# Substitutions in a nanobody directed at an archaeal DIX domain-containing protein

## Starting design

The starting design is a 116-residue nanobody (VHH) with no reliably predicted position on its target, a DIX domain-containing protein from Archaea. All structures described here, and all gains, losses and neutral effects, are computed estimates rather than measurements.

Target sequence, possibly a single domain of the protein: MIEEINFKLEQLGEYVSTLREYQPCDIEDIKNNRTLRGAVERYMEISLACMIDICEMIISSEKLRRPDTYREVILILGKHDILPQEFAKKLAPAAGLRNVLVHMYADIDLEKLYSHLQNDIDDLELFAEYVAKYLVSKYE

Starting nanobody sequence: EVQLVESGGGLVQAGGSLGLSCSASGLEEVPFRMGWYRQAPGKQREFVARILLTGRAKYADTVKGRFTISRDNAKNTVYLQMNSLKPEDTAVYYCSSSEPFGGPYWGQGTLVTVSS

In silico complex, binder last:
């Protein structure tokens, strides 16, 4: 269980590292380069999915109440002090972005995608950091 | 209506110090992230520093050790203490406030000029 969660944390770190390699682009690069745009969209999607998977693994391992929604999956970790409560509350809406990316084909708001790439991937690293700290404290 | 208002900009000699502040109004909750960006004439806006609700701070490499960001959550105010200022620090400094995966709010900017 802890080995599986650590593997997912490593995957998330690699996805975020890849997204950082795309940060030097500008909004026109996103608009005009389908390969770049597709990569940013895909890595954002799988990063958010990986975050949700990690939350679900922790919930199962700790035998916590099963959530009805992905938003609630994130909130539960805050309620149990696995994440700081205010961070979990602020992060929970990210589940909506994952749903848009999964179902979107032609409707993505490229200005918002660019903004997420530039400004929000640090929050995924922060999530991973809190989970890693939790695991260390639990199993030492 | 969210409004961010910067203050404290001005003219300062190289090696000097200057403190900026930014007050946020119209917010329903304390912002998760508050920060400072700057834009020199003819250049793109660049990150300077940000501070999370928890007090955790991050700095651009160009300002580490010289600038200190802090916040007062009761006042929804963020501060930037700038020490050992260089002419390269001359820019319009913009306050920002944001949530994870939410668009940022921006202030109007305050000019800092560092003379040699």
């Amino acid at each position: 269980m802890i080995e599986e969660i650590n593997f997912k944390l490593e995957q998330l770190g690699e996805y975020v590292s890849t997204l950082r390699e795309y940060q030097p682009c500008d909004i026109e690069d996103i608009k005009n380069n389908r390969t770049l745009r597709g990569a940013v969209e895909r890595y954002m999607e799988i990063s958010l999915a990986c975050m949700i998977d990690i939350c679900e693994m922790i919930i199962s391992s700790e035998k916590l109440r099963r959530p009805d929604t992905y938003r609630e999956v994130i909130l539960i970790l805050g309620k149990h002090d696995i994440l700081p409560q205010e961070f979990a509350k602020k992060l929970a809406p990210a589940a909506g972005l994952r749903n848009v990316l999964v179902h979107m084909y032609a409707d993505i708001d490229l200005e918002k995608l660019y903004s997420h790439l530039q400004n929000d991937i640090d929050d995924l690293e922060l999530f991973a950091e809190y989970v890693a700290k939790y695991l260390v404290s639990k199993y030492e | 209506e969210v409004q961010l208002v910067e203050s404290g900009g001005g003219l300062v000699q190289a090696g000097g110090s200057l403190g900026l502040s930014c007050s946020a109004s119209g917010l329903e909750e304390v912002p998760f992230r508050m920060g400072w960006y700057r834009q020199a004439p003819g250049k793109q806006r660049e990150f300077v520093a940000r501070i999370l609700l928890t007090g955790r701070a991050k700095y651009a490499d160009t300002v580490k050790g010289r600038f200190t960001i802090s916040r007062d959550n009761a006042k929804n105010t963020v501060y930037l203490q700038m020490n050992s200022l260089k002419p390269e620090d001359t820019a319009v400094y913009y306050c920002s406030s944001s949530e994870p995966f939410g668009g940022p709010y921006w202030g109007q900017g305050t000019l800092v000029t560092v003379s040699s």

Residues are numbered sequentially along each chain, not by an antibody convention. Each round makes one substitution in the baseline, the best nanobody so far, and is judged against it.

## Round 1: F101N

Introducing F101N is predicted to lower binding to the target. The substitution replaces an aromatic ring in CDR3 with a small polar amide. Neither design can be placed with confidence, so no particular contact accounts for the decrease. Phe101 is kept.

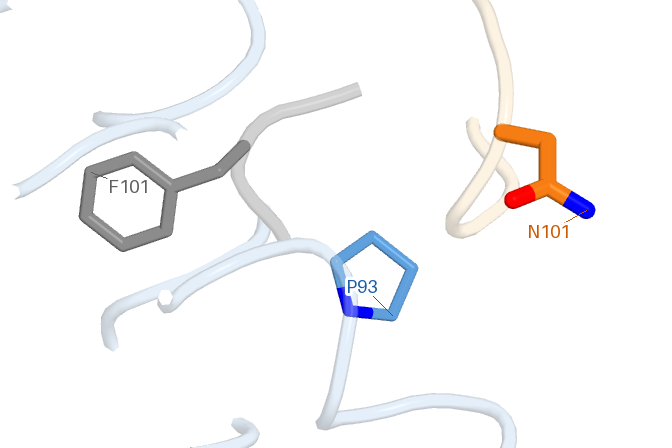
F101N near target Pro93, with the old binder laid onto the new pose, the old side chain gray, the new one orange and target residues blue. Each close-up shows one of several predicted models, with close polar atoms joined by dashes; only those that persist from model to model count as bonds in the text.

## Round 2: R33N

With R33N, predicted binding weakens. CDR1 loses a long, positively charged side chain in exchange for a short neutral one. Charge or reach may matter, but neither design has a dependable pose in which to check. The baseline is unchanged.

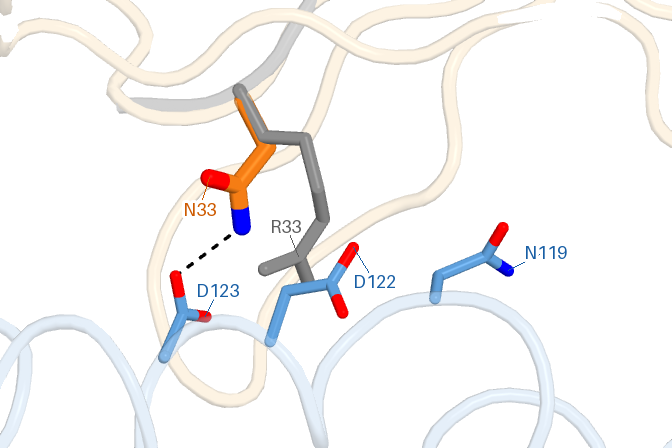
R33N near target Asn119, Asp122 and Asp123, with the old binder laid onto the new pose.

## Round 3: P100S

For P100S, computed affinity is improved over the baseline. The previously unplaced nanobody now adopts a defined pose, in which Ser100 of CDR3 forms a hydrogen bond with target Asp123. Serine supplies a hydroxyl that proline lacks and relaxes the backbone, and either could help the loop settle. P100S is carried forward.

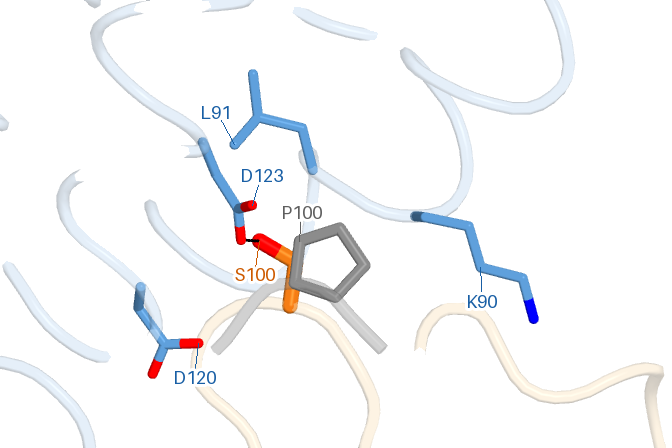
P100S with target Lys90, Leu91, Asp120 and Asp123.

## Round 4: F101Y

In silico, F101Y should sharply lower affinity for the target. In the baseline, Phe101 of CDR3 lies against target Leu48, Leu91, Ala94, Leu97, His116, Asp120 and Leu124, a largely nonpolar pocket formed by helices. The tyrosine variant has no reliable pose. Its extra hydroxyl may be too bulky or too polar to bury there, and the substitution is dropped.

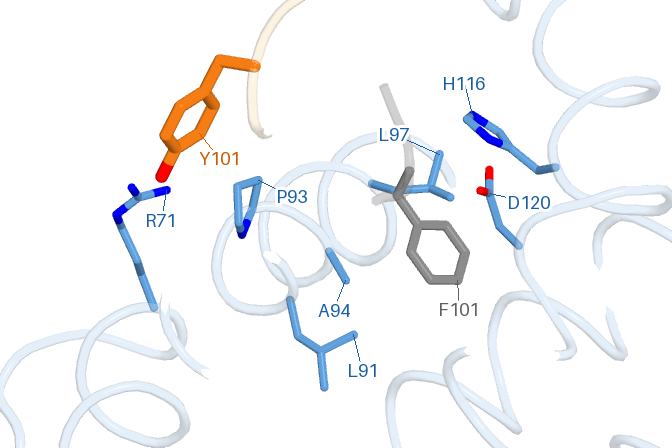
F101Y laid onto the earlier pose, among target residues including Leu91, Ala94, Leu97, His116 and Asp120.

## Round 5: F32G

Introducing F32G is expected to lower binding greatly. Phe32 of CDR1 rests against target Phe87, Lys90 and Asp123, whereas the glycine variant cannot be placed reliably. Removing the side chain probably forfeits this packing and may also loosen the loop. Phe32 stays.

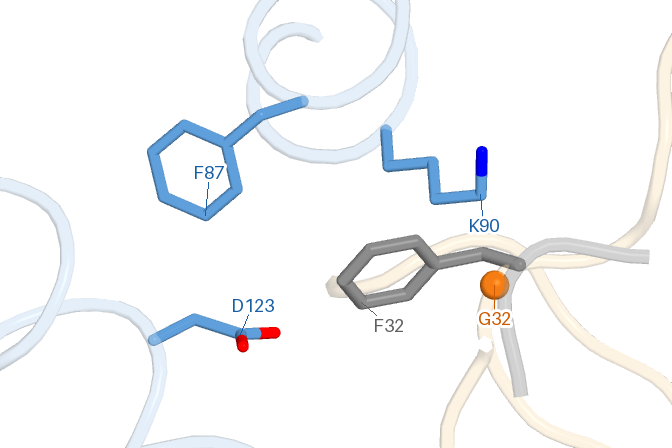
F32G with target Phe87, Lys90 and Asp123.

## Round 6: S100D

With S100D, modelled binding weakens severely. Ser100 of CDR3 hydrogen-bonds to target Asp123, and the aspartate variant loses the defined pose. A charged carboxylate cannot donate that bond and would probably be repelled by the target's acid. The baseline keeps Ser100.

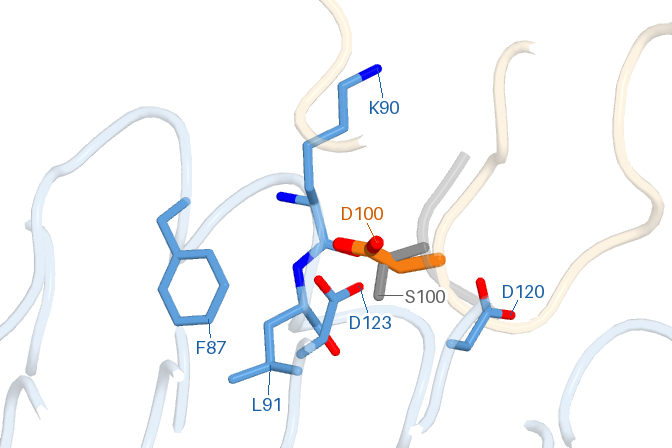
S100D with target Phe87, Lys90, Leu91, Asp120 and Asp123.

## Round 7: G102T

For G102T, predicted affinity is greatly diminished relative to the baseline. Gly102 of CDR3 only grazes target His116 and Asp120, yet the threonine variant has no settled pose. Such light contacts do not explain the loss. The loop may need a backbone shape or close approach that a β-branched residue prevents. Gly102 is retained.

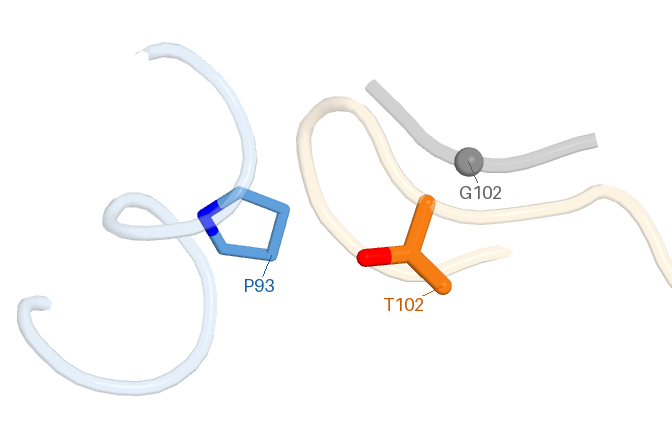
G102T with target Pro93.

## Round 8: F32N

In silico, F32N should lower affinity substantially. The CDR1 ring that meets target Phe87, Lys90 and Asp123 gives way to an amide, and the pose becomes uncertain. Together with the glycine result, this suggests that the position needs nonpolar bulk. The substitution is not adopted.

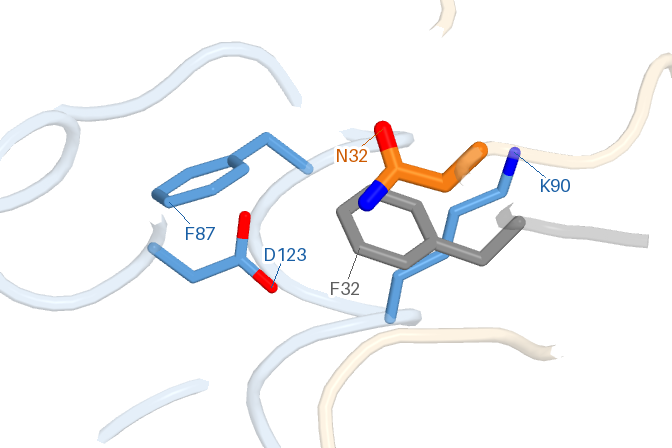
F32N with target Phe87, Lys90 and Asp123.

## Round 9: F101M

Introducing F101M is predicted to lower binding sharply. Phe101 occupies the target's leucine-rich pocket, while the methionine variant yields no trustworthy placement. Methionine is also nonpolar, so hydrophobicity alone appears insufficient, and the flat, rigid shape of the ring probably matters. Phe101 remains.

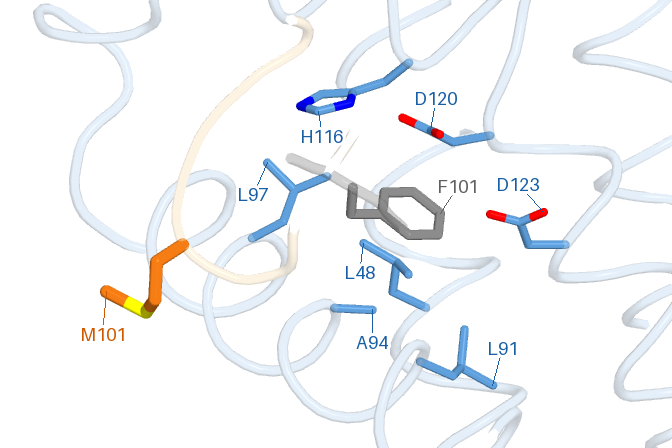
F101M laid onto the earlier pose, among target residues including Leu48, Leu91, Ala94, Leu97 and His116.

## Round 10: S100A

With S100A, computed binding weakens greatly. Alanine removes only the hydroxyl of Ser100, the CDR3 residue bonded to target Asp123, but the pose is no longer defined. The earlier benefit of serine therefore seems to depend on its hydroxyl, beyond any relief from losing proline. Ser100 is kept.

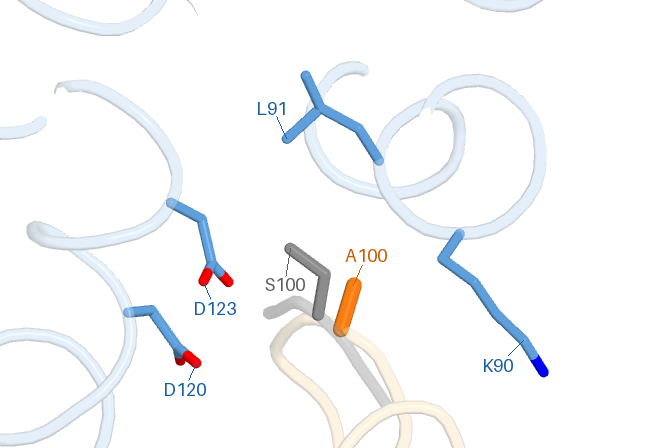
S100A laid onto the earlier pose, with target Lys90, Leu91, Asp120 and Asp123.

## Round 11: K58H

For K58H, modelled affinity falls far below that of the baseline. Lys58 of CDR2 forms a salt bridge with target Asp122, although it also sits near the like charge of target Arg20. The histidine variant cannot be positioned confidently. Histidine is shorter and mostly neutral, so losing the bridge plausibly outweighs any relief from repulsion. Lys58 stays.

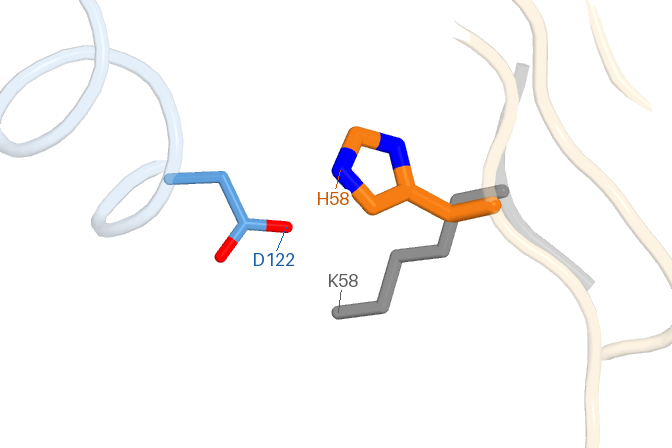
K58H with target Asp122.

## Round 12: L52F

In silico, L52F should greatly raise affinity for the target. Leu52 of CDR2 scarcely reaches target Leu126, whereas Phe52 packs against target Asp122, Asp123 and Leu126. Nearby, nanobody Thr54 gains contact with target Pro84 and Tyr130, including a hydrogen bond to the latter.

The salt bridge between nanobody Lys58 and target Asp122 is lost, so that pairing is not indispensable. The larger ring probably fills spare room and seats CDR2 more closely. L52F joins P100S in the baseline.

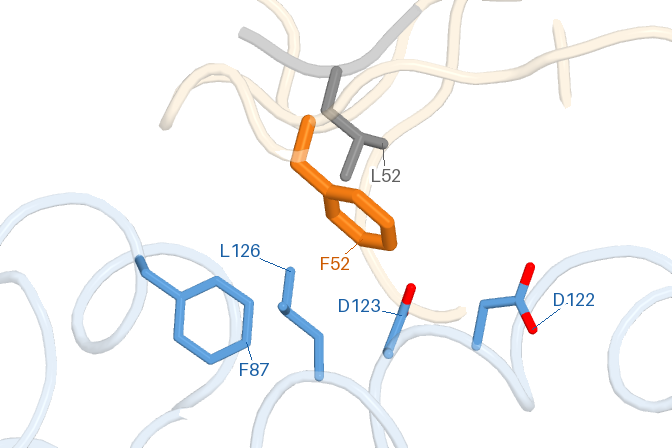
L52F with target Phe87, Asp122, Asp123 and Leu126.

## Round 13: V30T

Introducing V30T is expected to leave binding essentially intact. Both valine and threonine at this CDR1 position make a backbone hydrogen bond to target Lys90. A main-chain contact would plausibly tolerate an exchange between side chains of similar shape. With no clear gain, Val30 is retained.

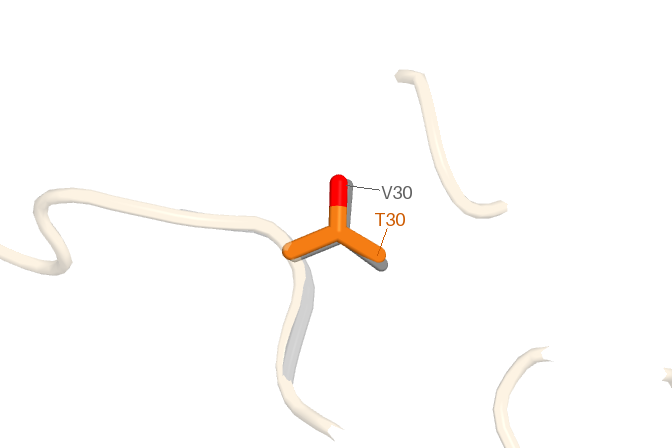
V30T, with no target residue close enough to be drawn.

## Round 14: F101A

With F101A, predicted binding weakens severely. In the current baseline, Phe101 contacts target Met44, Leu48, Ala94, Leu97, His116, Asp120 and Leu124, and its backbone hydrogen-bonds to Asp120. The alanine variant lacks a reliable pose, presumably because a methyl group leaves the pocket mostly empty. The substitution is discarded.

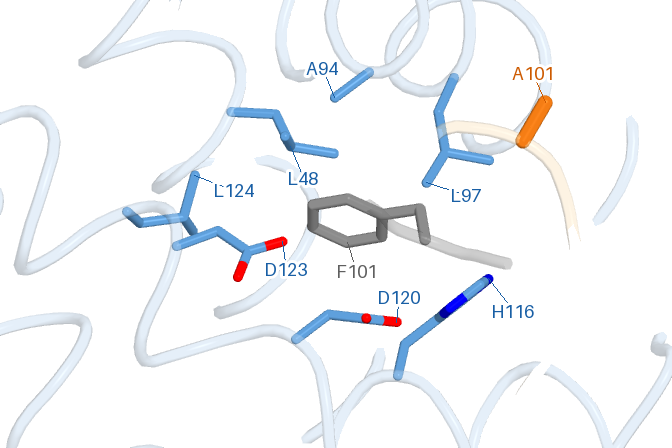
F101A laid onto the earlier pose, among target residues including Leu48, Ala94, Leu97, His116 and Leu124.

## Round 15: R33K

For R33K, computed affinity is greatly improved over the baseline. Arg33 of CDR1 forms salt bridges with target Asp120 and Asp123 and a hydrogen bond to the backbone of target Asn119. Lys33 preserves all of these and also packs against Asp123, while nanobody framework residue Tyr37 gains a hydrogen bond to the backbone of target Gln118.

The slimmer cation may fit this acidic patch more snugly, although the contact changes are modest for so large a gain. R33K is carried forward.

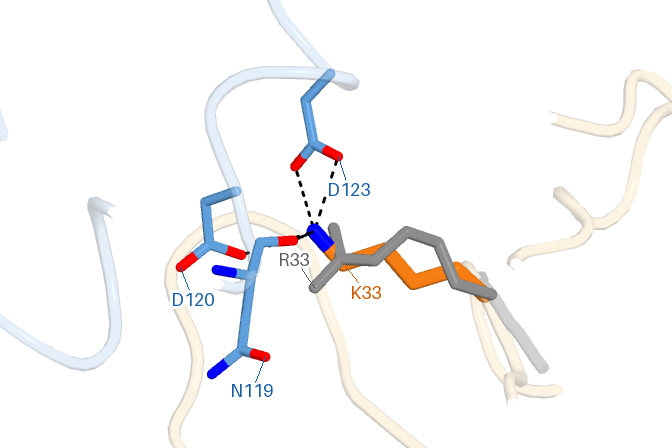
R33K with target Asn119, Asp120 and Asp123.

## Round 16: K33Q

In silico, K33Q should sharply lower affinity. Glutamine could still donate a hydrogen bond, but it cannot reproduce the salt bridges from Lys33 to target Asp120 and Asp123, and the variant's placement is uncertain. As with the earlier asparagine, the likely deficit is positive charge. Lys33 remains.

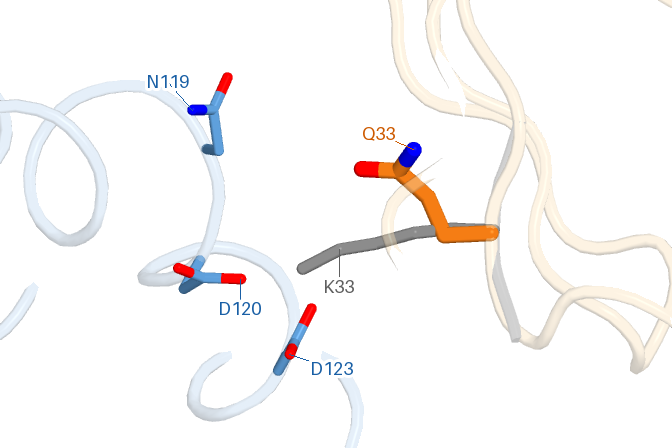
K33Q laid onto the earlier pose, with target Asn119, Asp120 and Asp123.

## Round 17: F32L

Introducing F32L is predicted to leave binding about the same. Leu32 keeps the CDR1 packing against target Phe87 and Lys90 but gives up the contact with Asp123, while nanobody Phe52 newly touches target Phe87. Set beside glycine and asparagine, this suggests that a sizeable nonpolar side chain suffices without being aromatic. The baseline keeps Phe32.

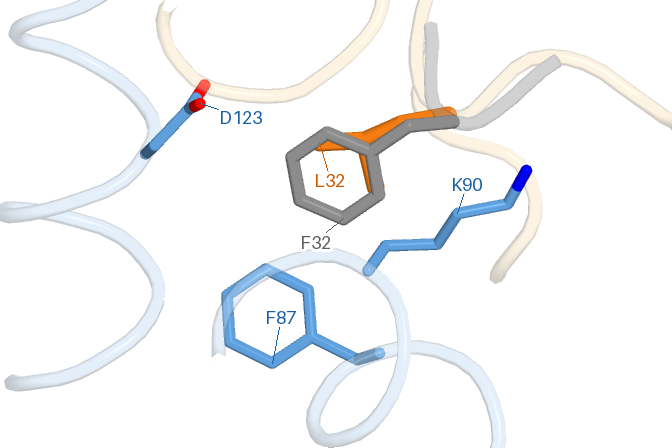
F32L with target Phe87, Lys90 and Asp123.

## Round 18: L53Y

With L53Y, modelled binding weakens. Leu53 of CDR2 lies against target Lys90, whereas Tyr53 contacts target Glu86 and Phe87 and hydrogen-bonds to the Phe87 backbone.

Elsewhere, nanobody Tyr37 and Thr54 lose their hydrogen bonds to target Gln118 and Tyr130, respectively, and nanobody Arg56 leaves target Leu126. Nanobody Glu29 also comes near the like charge of target Glu86. The larger ring seems to gain its local contacts at the expense of the wider interface, and Leu53 is kept.

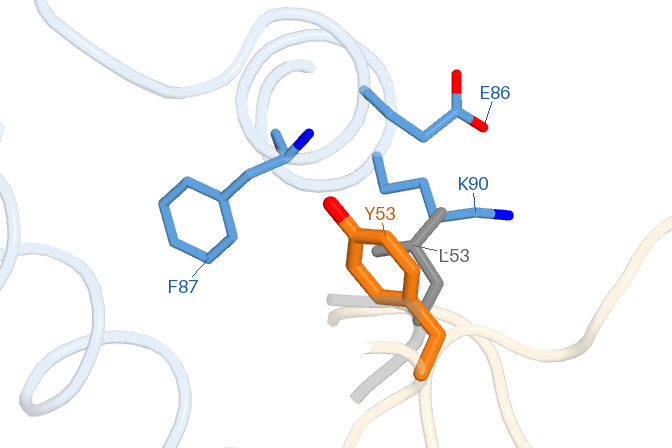
L53Y with target Glu86, Phe87 and Lys90.

## Final design: R33K, L52F and P100S

The best design overall carries R33K, L52F and P100S. It is predicted to bind far better than the starting nanobody, through a confidently modelled interface on a mostly helical surface of the target.

Final nanobody sequence: EVQLVESGGGLVQAGGSLGLSCSASGLEEVPFKMGWYRQAPGKQREFVARIFLTGRAKYADTVKGRFTISRDNAKNTVYLQMNSLKPEDTAVYYCSSSESFGGPYWGQGTLVTVSS

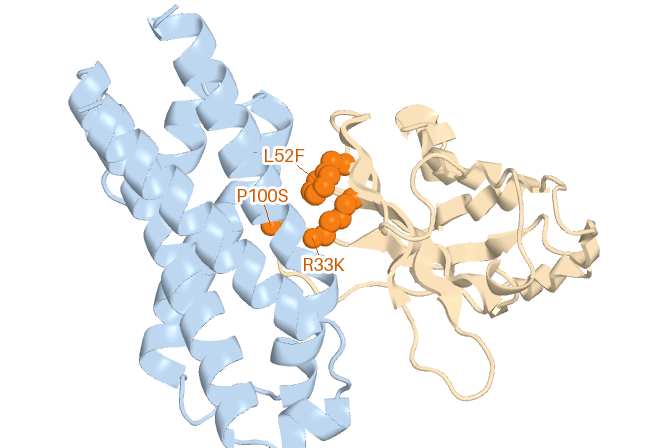
The final complex, with the target pale blue, the nanobody pale orange and the side chains from R33K, L52F and P100S as orange spheres.

## What the predictions favor against this target

In CDR3, the predictions favor phenylalanine at position 101, in the pocket lined by target Met44, Leu48, Ala94, Leu97 and Leu124. Asparagine, tyrosine, methionine and alanine all fare worse. Flanking it, they favor serine at 100, to hydrogen-bond with target Asp123, and glycine over threonine at 102.

In CDR1, position 33 calls for a positive charge facing target Asp120 and Asp123, with lysine preferred to arginine. Position 32 calls for nonpolar bulk against target Phe87 and Lys90, which phenylalanine or leucine supplies. Position 30 acts through its backbone and accepts valine or threonine.

In CDR2, the preferences are phenylalanine at 52 against target Leu126, leucine over tyrosine at 53, and lysine over histidine at 58. Complementary charges surround these contacts in the final model: nanobody Lys58 pairs with target Glu125 and Glu129, nanobody Arg50 and Arg56 with target Asp122 and Glu129 respectively, and nanobody Glu29 and Glu99 with target Lys90. Of those nanobody residues, only Lys58 is tested by substitution.

The predictions argue against neutralizing positions 33 or 58, placing an acid at 100 or removing its hydroxyl, putting a small or polar residue at 32, and altering the ring at 101. Added bulk appears useful where a side chain falls short of the target, and costly where it disturbs contacts already in place.